Client: The target is a DUF1830 domain-containing protein from Oscillatoriaceae, with this sequence: MIETCESSLATSVEEVLCFYTNASTEIQIIRIENTQNIKLERIVFPSEKLLFVGESKAQLEIYTGSKGKEMLFDTIPCASLKLKN

The starting design is a 91-residue minibinder: DAARERFRRIFRSQQAALVALIKAGLADARTVRRWQRIMTDVERHSPERFTPREARRIFLSLGITAETLRAVRDRHKDAEAREFLRSAFGQ

Here is the predicted structure of the unmutated complex.
């Protein structure tokens, strides 16, 4: 019988409150894909900030370049972007 | 265009207000999740209709009032949070 603890399967989603700053000189497209159905996609201009809730295991994807031809520039774990009080 | 720029300006000030509220313990991740969902929908479907009045309506629907915002305004001294209070709540 599958007795594994539901919690050991990591099916519960740990969310973190994140605050990201575009410290570059380029316009960025920020994307996050959750395990299911909740997606964030935002344009963040140089020096602008973004407040969002993300899954702690998710990664923030940063794209730069022209619309329709953007290229992945970086990925950042949401856990590292936790808003500090 | 001008509508998109207005959307972004109001969004930025609204976000600054939320950050101030979070630091004061008057908003939390649940509030931000609800805000995030609403704003994603606004940006996708009707960003040109997003005005300071709509931004106020959205905050009120999240339980954030002018009194709540005034409670953090002088405490945090954030210029953009103050701008949101002025533009959206007439304060």
């Amino acid at each position: 019988m599958i007795e594994t603890c539901e919690s050991s399967l990591a099916t519960s989603v740990e969310e973190v409150l994140c605050f990201y700053t575009n410290a570059s000189t380029e316009i960025q497209i920020i994307r996050i894909e959750n395990t299911q159905n909740i997606k964030l996609e935002r344009i963040v201009f140089p020096s602008e900030k973004l407040l969002f809730v993300g899954e702690s295991k998710a990664q923030l994807e940063i794209y730069t370049g022209s619309k329709g031809k953007e290229m992945l520039f970086d990925t950042i774990p949401c856990a590292s972007l936790k808003l500090k009080n | 265009d001008a509508a998109r720029e207005r959307f972004r300006r109001i969004f930025r000030s609204q976000q600054a207000a939320l950050v101030a509220l979070i630091k004061a313990g008057l908003a939390d991740a649940r509030t931000v999740r609800r805000w995030q969902r609403i704003m994603t929908d606004v940006e996708r479907h009707s960003p040109e209709r997003f005005t300071p009045r709509e931004a106020r309506r959205i905050f009120l629907s999240l339980g954030i009032t002018a009194e709540t915002l005034r409670a953090v305004r002088d405490r945090h001294k954030d210029a953009e949070a103050r701008e949101f209070l002025r533009s959206a709540f007439g304060q």

How does it sit?

Consultant: All structures and binding effects here are computed predictions, not measurements. Two binder helices lie against the target's strands. From helix 1, L18, V19 and I22 surround target L51, joined by V32 and W35 from helix 2. Binder Q15 hydrogen-bonds to the target backbone at K49 and L51, and Q36 does so at V53. Salt bridges link binder R8 and R12 to target E48, R33 to target E15, and E43 to target R42.

Client: The first step mutates the binder: L to P at position 18, V to L at position 32 and R to Y at position 37. What happens?

Consultant: The modelled interaction gets much weaker, with no reliable placement. Binder L18 touched target L51, V32 touched target L17, L51, F52 and V53, and R37 had no stable partner. Proline may disrupt helix 1, or leucine may crowd the interface.

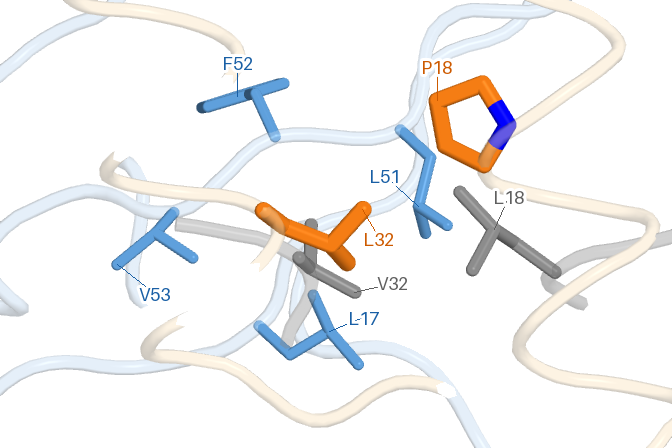
V to L at position 32 and L to P at position 18, with old side chains gray, new ones orange, and target L17, L51, F52 and V53 blue. Each close-up shows one of several predicted models, with close polar atoms joined by dashes; the discussion ignores those that don't recur across predictions.

Client: What about R to V at position 8, F to I at position 11 and Q to V at position 15?

Consultant: That is predicted to diminish binding greatly, leaving the pose uncertain. In helix 1, R8 met target F45 and E48, and F11 met target R42 and L50. Valine can supply neither R8's salt bridge nor Q15's hydrogen bonds, which probably contributes.

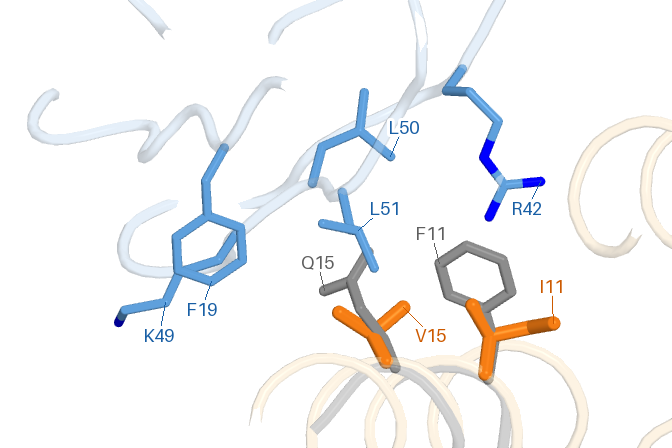
Q to V at position 15 and F to I at position 11, overlaid on the earlier pose beside target F19, R42, K49, L50 and L51.

Client: And Q to P at position 14 with E to R at position 54?

Consultant: Predicted binding diminishes sharply, and no clear pose emerges. Neither original residue steadily touched the target, so contacts don't explain it. Proline may distort helix 1 beside binder Q15.

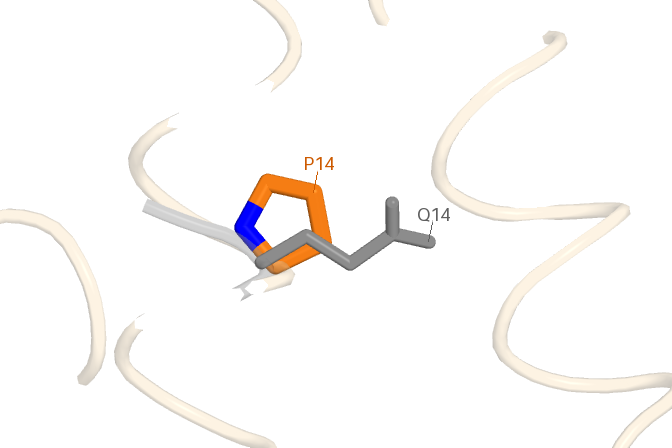
Q to P at position 14, with no target residue near enough to draw.

Client: How do F to W at position 7 and F to D at position 11 fare?

Consultant: The modelled interaction gets weaker. Binder W7 rests against target R42, which F7 only grazed. Binder D11 forms a salt bridge to that arginine, but E43 loses its own, and F11's packing on target R42 and L50 disappears. Exchanging bridges may not repay the lost packing.

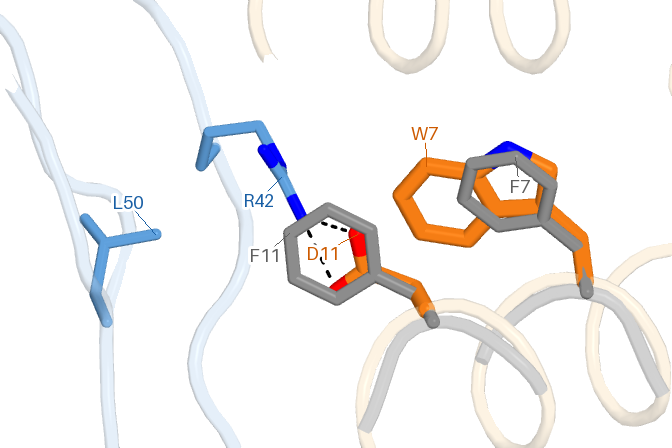
F to D at position 11 and F to W at position 7, with target R42 and L50.

Client: Next, R to Y at position 33, M to Y at position 39 and E to N at position 43?

Consultant: These helix 2 mutations are predicted to diminish binding. Y33 contacts target V53, and Y39 meets target R42 more fully than methionine did. However, the salt bridges to target E15 and R42 vanish, and binder N43 finds no steady partner, perhaps outweighing those gains.

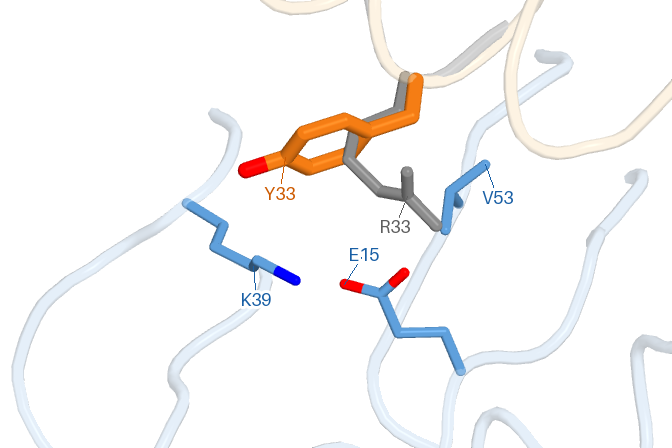
R to Y at position 33, with target E15, K39 and V53.

Client: What of A to I at position 29, A to P at position 66 and H to D at position 76?

Consultant: This step is predicted to boost binding, and all three mutations enter the best design so far. In helix 2, A29 only brushed target V53, whereas I29 lies against E15, V16, L17 and V53, although binder V32 loses target F52. Binder P66 and D76 make no steady target contact, so the larger hydrophobic side chain is the likeliest cause, though it isn't tested alone.

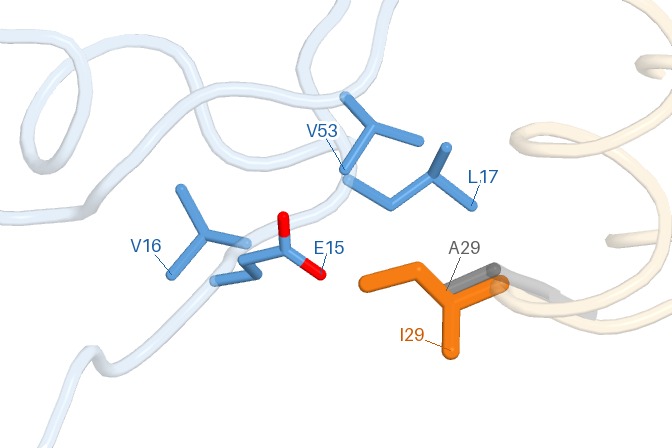
A to I at position 29, with target E15, V16, L17 and V53.

Client: From there, I to F at position 29 and Q to F at position 36?

Consultant: The modelled interaction becomes far weaker, without a dependable pose. A ring may fit poorly where binder I29 sat, and F36 cannot reproduce glutamine's hydrogen bond to target V53. Either could be responsible.

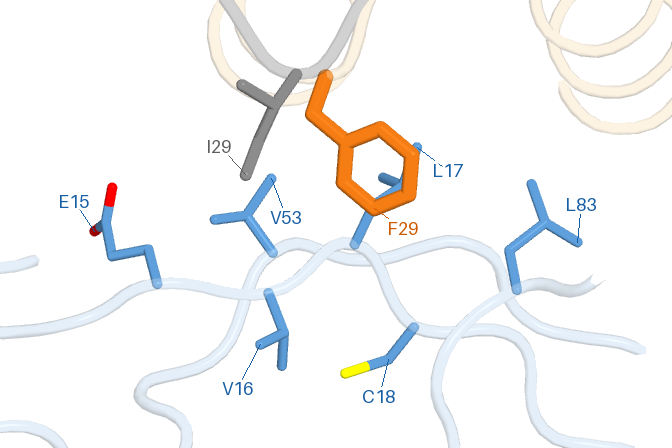
I to F at position 29, overlaid on the earlier pose near target E15, V16, L17 and V53.

Client: And Q to H at position 36 with T to A at position 40?

Consultant: Binding is expected to diminish. Binder H36 touches target L40 and F52, but its hydrogen bond goes to the backbone of L51 instead of V53. Binder A40 loses threonine's glancing contact with target R42. Binder L18 and W35 also leave target L51, suggesting a disturbed hydrophobic cluster.

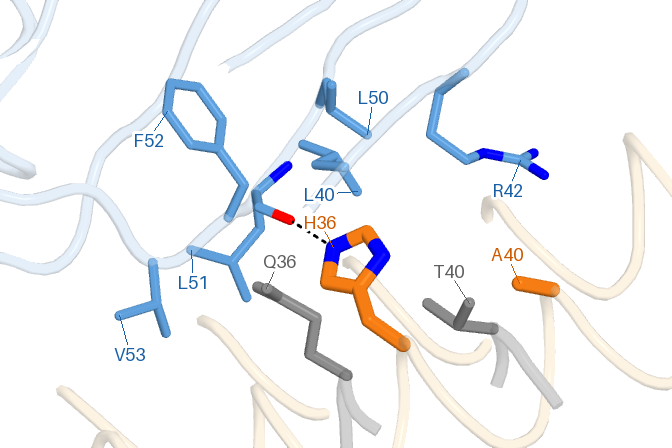
Q to H at position 36 and T to A at position 40, with target L40, R42, L51, F52 and V53.

Client: How about I to V at position 22, I to F at position 29 and E to Y at position 43?

Consultant: The computed interaction is much weaker, and the placement is unresolved. Valine shortens a side chain that reached target L17, L51 and L83, tyrosine removes the charge facing target R42, and phenylalanine may again be too bulky. Their effects can't be separated.

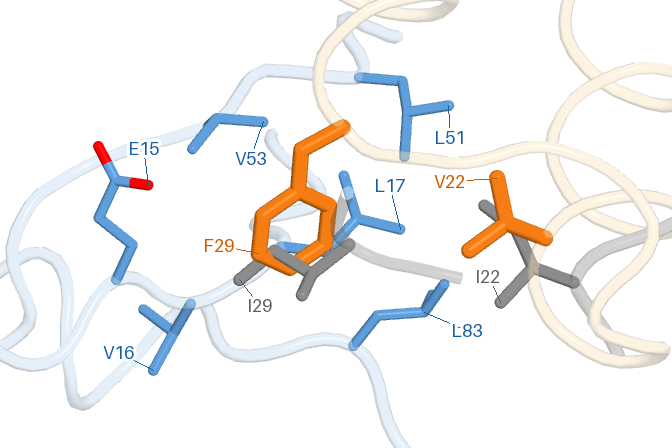
I to F at position 29 and I to V at position 22, with target E15, V16, L17, L51, V53 and L83.

Client: Then L to G at position 18, I to E at position 29 and Q to E at position 36?

Consultant: Together they are predicted to diminish binding severely, with no trustworthy pose. Glycine removes a side chain that touched target L51. Binder E29 may repel target E15, and E36 lacks the amide that can donate a hydrogen bond to the target backbone.

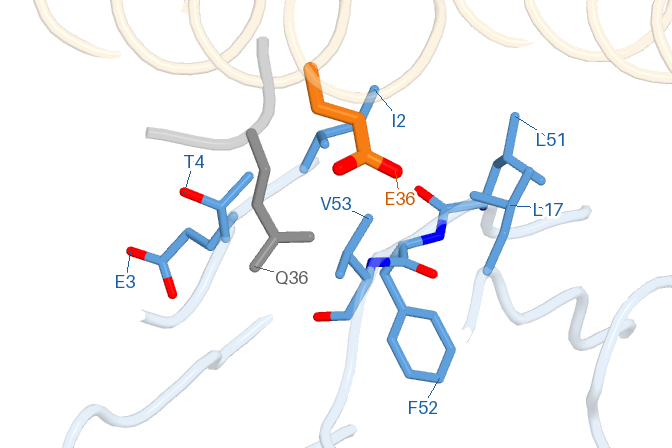
Q to E at position 36, with target residues including L17, L51, F52 and V53.

Client: What follows from A to I at position 27, I to A at position 29 and E to R at position 54?

Consultant: The modelled interaction weakens. Binder A29 again only skims target V53, while positions 27 and 54 still lack steady contacts. Binder Q36 gains target L40, but W35 loses target L51. This supports the inference that isoleucine's packing at position 29 matters.

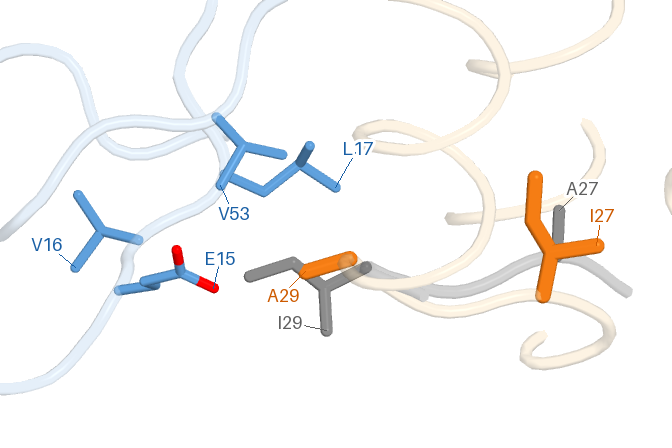
I to A at position 29 and A to I at position 27, with target E15, V16, L17 and V53.

Client: And A to P at position 2 with E to M at position 43?

Consultant: The modelled interaction gets much stronger, and both mutations join the best design so far. Binder M43 lies against target R42 in place of the salt bridge, while position 2 stays out of contact. Binder Q36 gains packing on target L40 and a hydrogen bond from its own backbone to target R42, though R12 loses its bridge to target E48. Methionine may cover the arginine's hydrocarbon stem while freeing its tip for other partners.

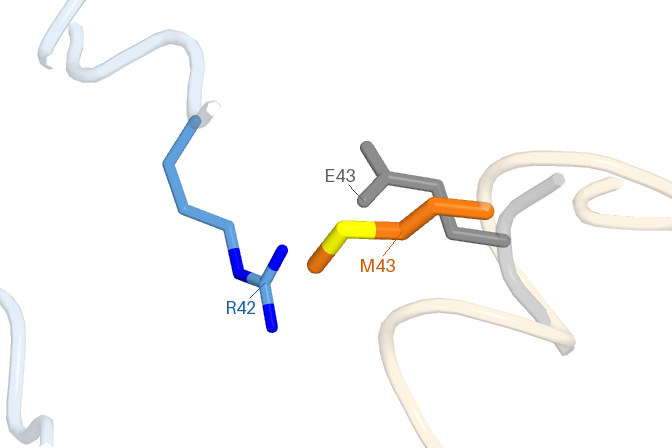
E to M at position 43, with target R42.

Client: What about R to L at position 8 and R to E at position 33?

Consultant: Predicted binding diminishes steeply, and the pose is uncertain. These arginines paired with target E48 and E15, respectively. Leucine removes one charge and glutamate reverses the other, plausibly a poor match for those acids.

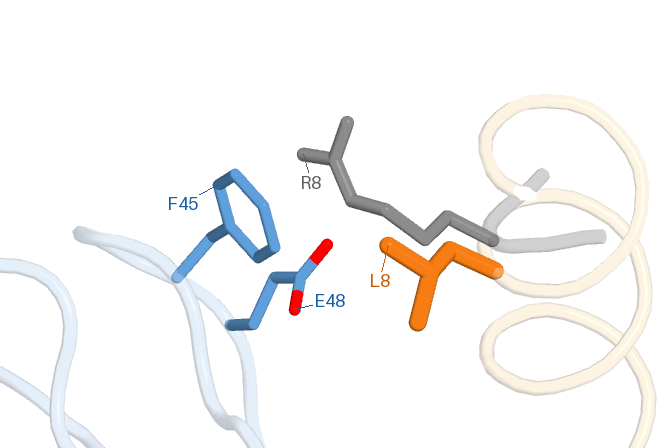
R to L at position 8, overlaid on the earlier pose beside target F45 and E48.

Client: Next, L to K at position 18, I to K at position 22 and K to R at position 23?

Consultant: The modelled interaction is far weaker, with no convincing placement. Binder K23 only grazed target K84 and N85, but L18 and I22 belonged to the cluster around target L51. Burying charged lysines there is probably costly.

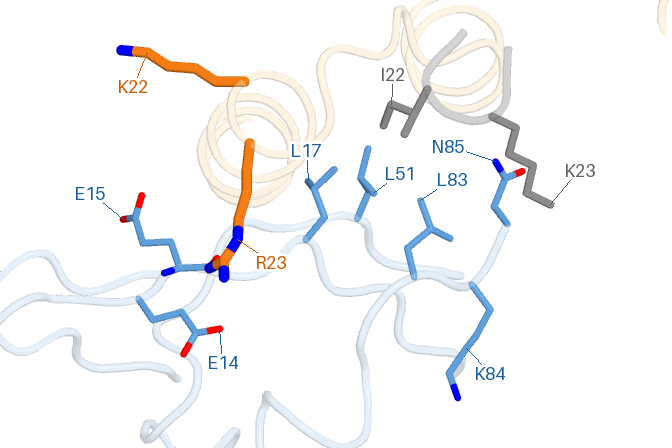
I to K at position 22 and K to R at position 23, overlaid on the earlier pose near target L17, L51, L83, K84 and N85.

Client: How do I to K at position 29 and T to D at position 40 do?

Consultant: They are predicted to diminish binding greatly. Binder K29 hydrogen-bonds to target E15's backbone but loses target L17. Binder D40 replaces T40's hydrogen bond to target R42 with a salt bridge, and R12 regains target E48. The new polar contacts may not repay the cost of stripping water from charged groups.

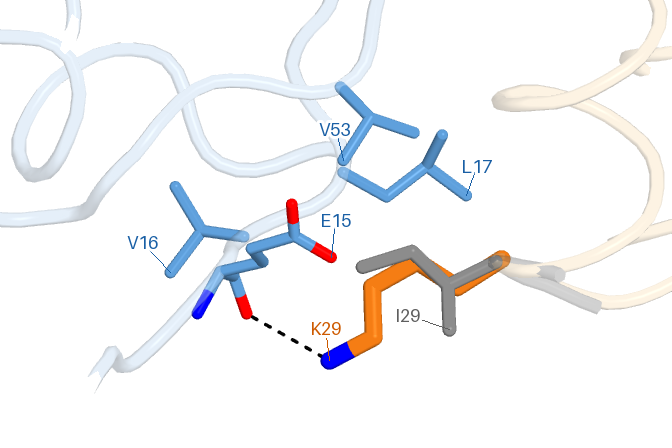
I to K at position 29, with target E15, V16, L17 and V53.

Client: And M to E at position 43 with D to G at position 74?

Consultant: The modelled interaction gets weaker. The salt bridges from binder E43 and R12 return, but Q36 and T40 lose their hydrogen bonds to target R42. Position 74, in helix 4, has no steady contact either way, so losing methionine is the likelier cause, although glycine could loosen that helix.

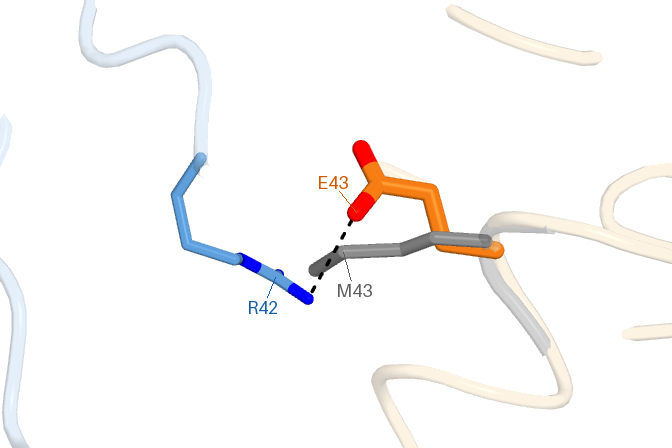
M to E at position 43, with target R42.

Client: Which design is best overall?

Consultant: The one carrying A to P at position 2, A to I at position 29, E to M at position 43, A to P at position 66 and H to D at position 76. Its predicted binding is far stronger than the starting design's, with a confidently modelled interface.

Its sequence is: DPARERFRRIFRSQQAALVALIKAGLADIRTVRRWQRIMTDVMRHSPERFTPREARRIFLSLGITPETLRAVRDRDKDAEAREFLRSAFGQ

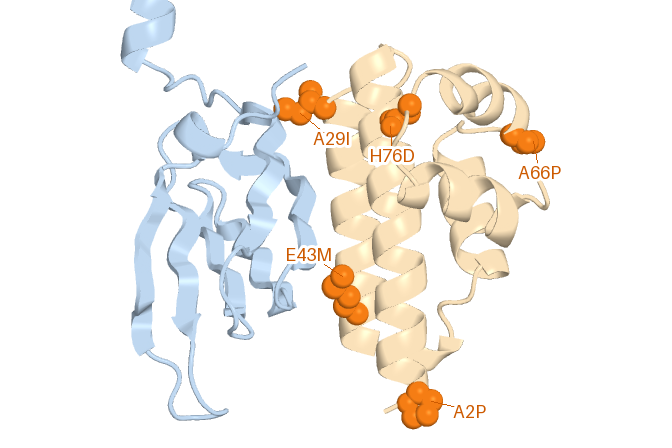
The final complex, with the target pale blue, the binder pale orange and side chains that differ from the start as orange spheres.

Client: So what does this target want from a binder?

Consultant: The predictions favor hydrophobic side chains at binder positions 18, 19, 22, 32 and 35 around target L51, with isoleucine at 29 reaching target L17 and V53. They favor glutamines at 15 and 36 for bonding to the target backbone, and arginines at 8 and 33 facing target E48 and E15. Beside target R42, they prefer methionine at 43 and threonine at 40 to acidic residues. Because mutations come in groups, individual preferences remain inferences, but the predictions argue against prolines in the middle of helix 1, charges in the hydrophobic cluster, and alanine, phenylalanine or charged residues at position 29.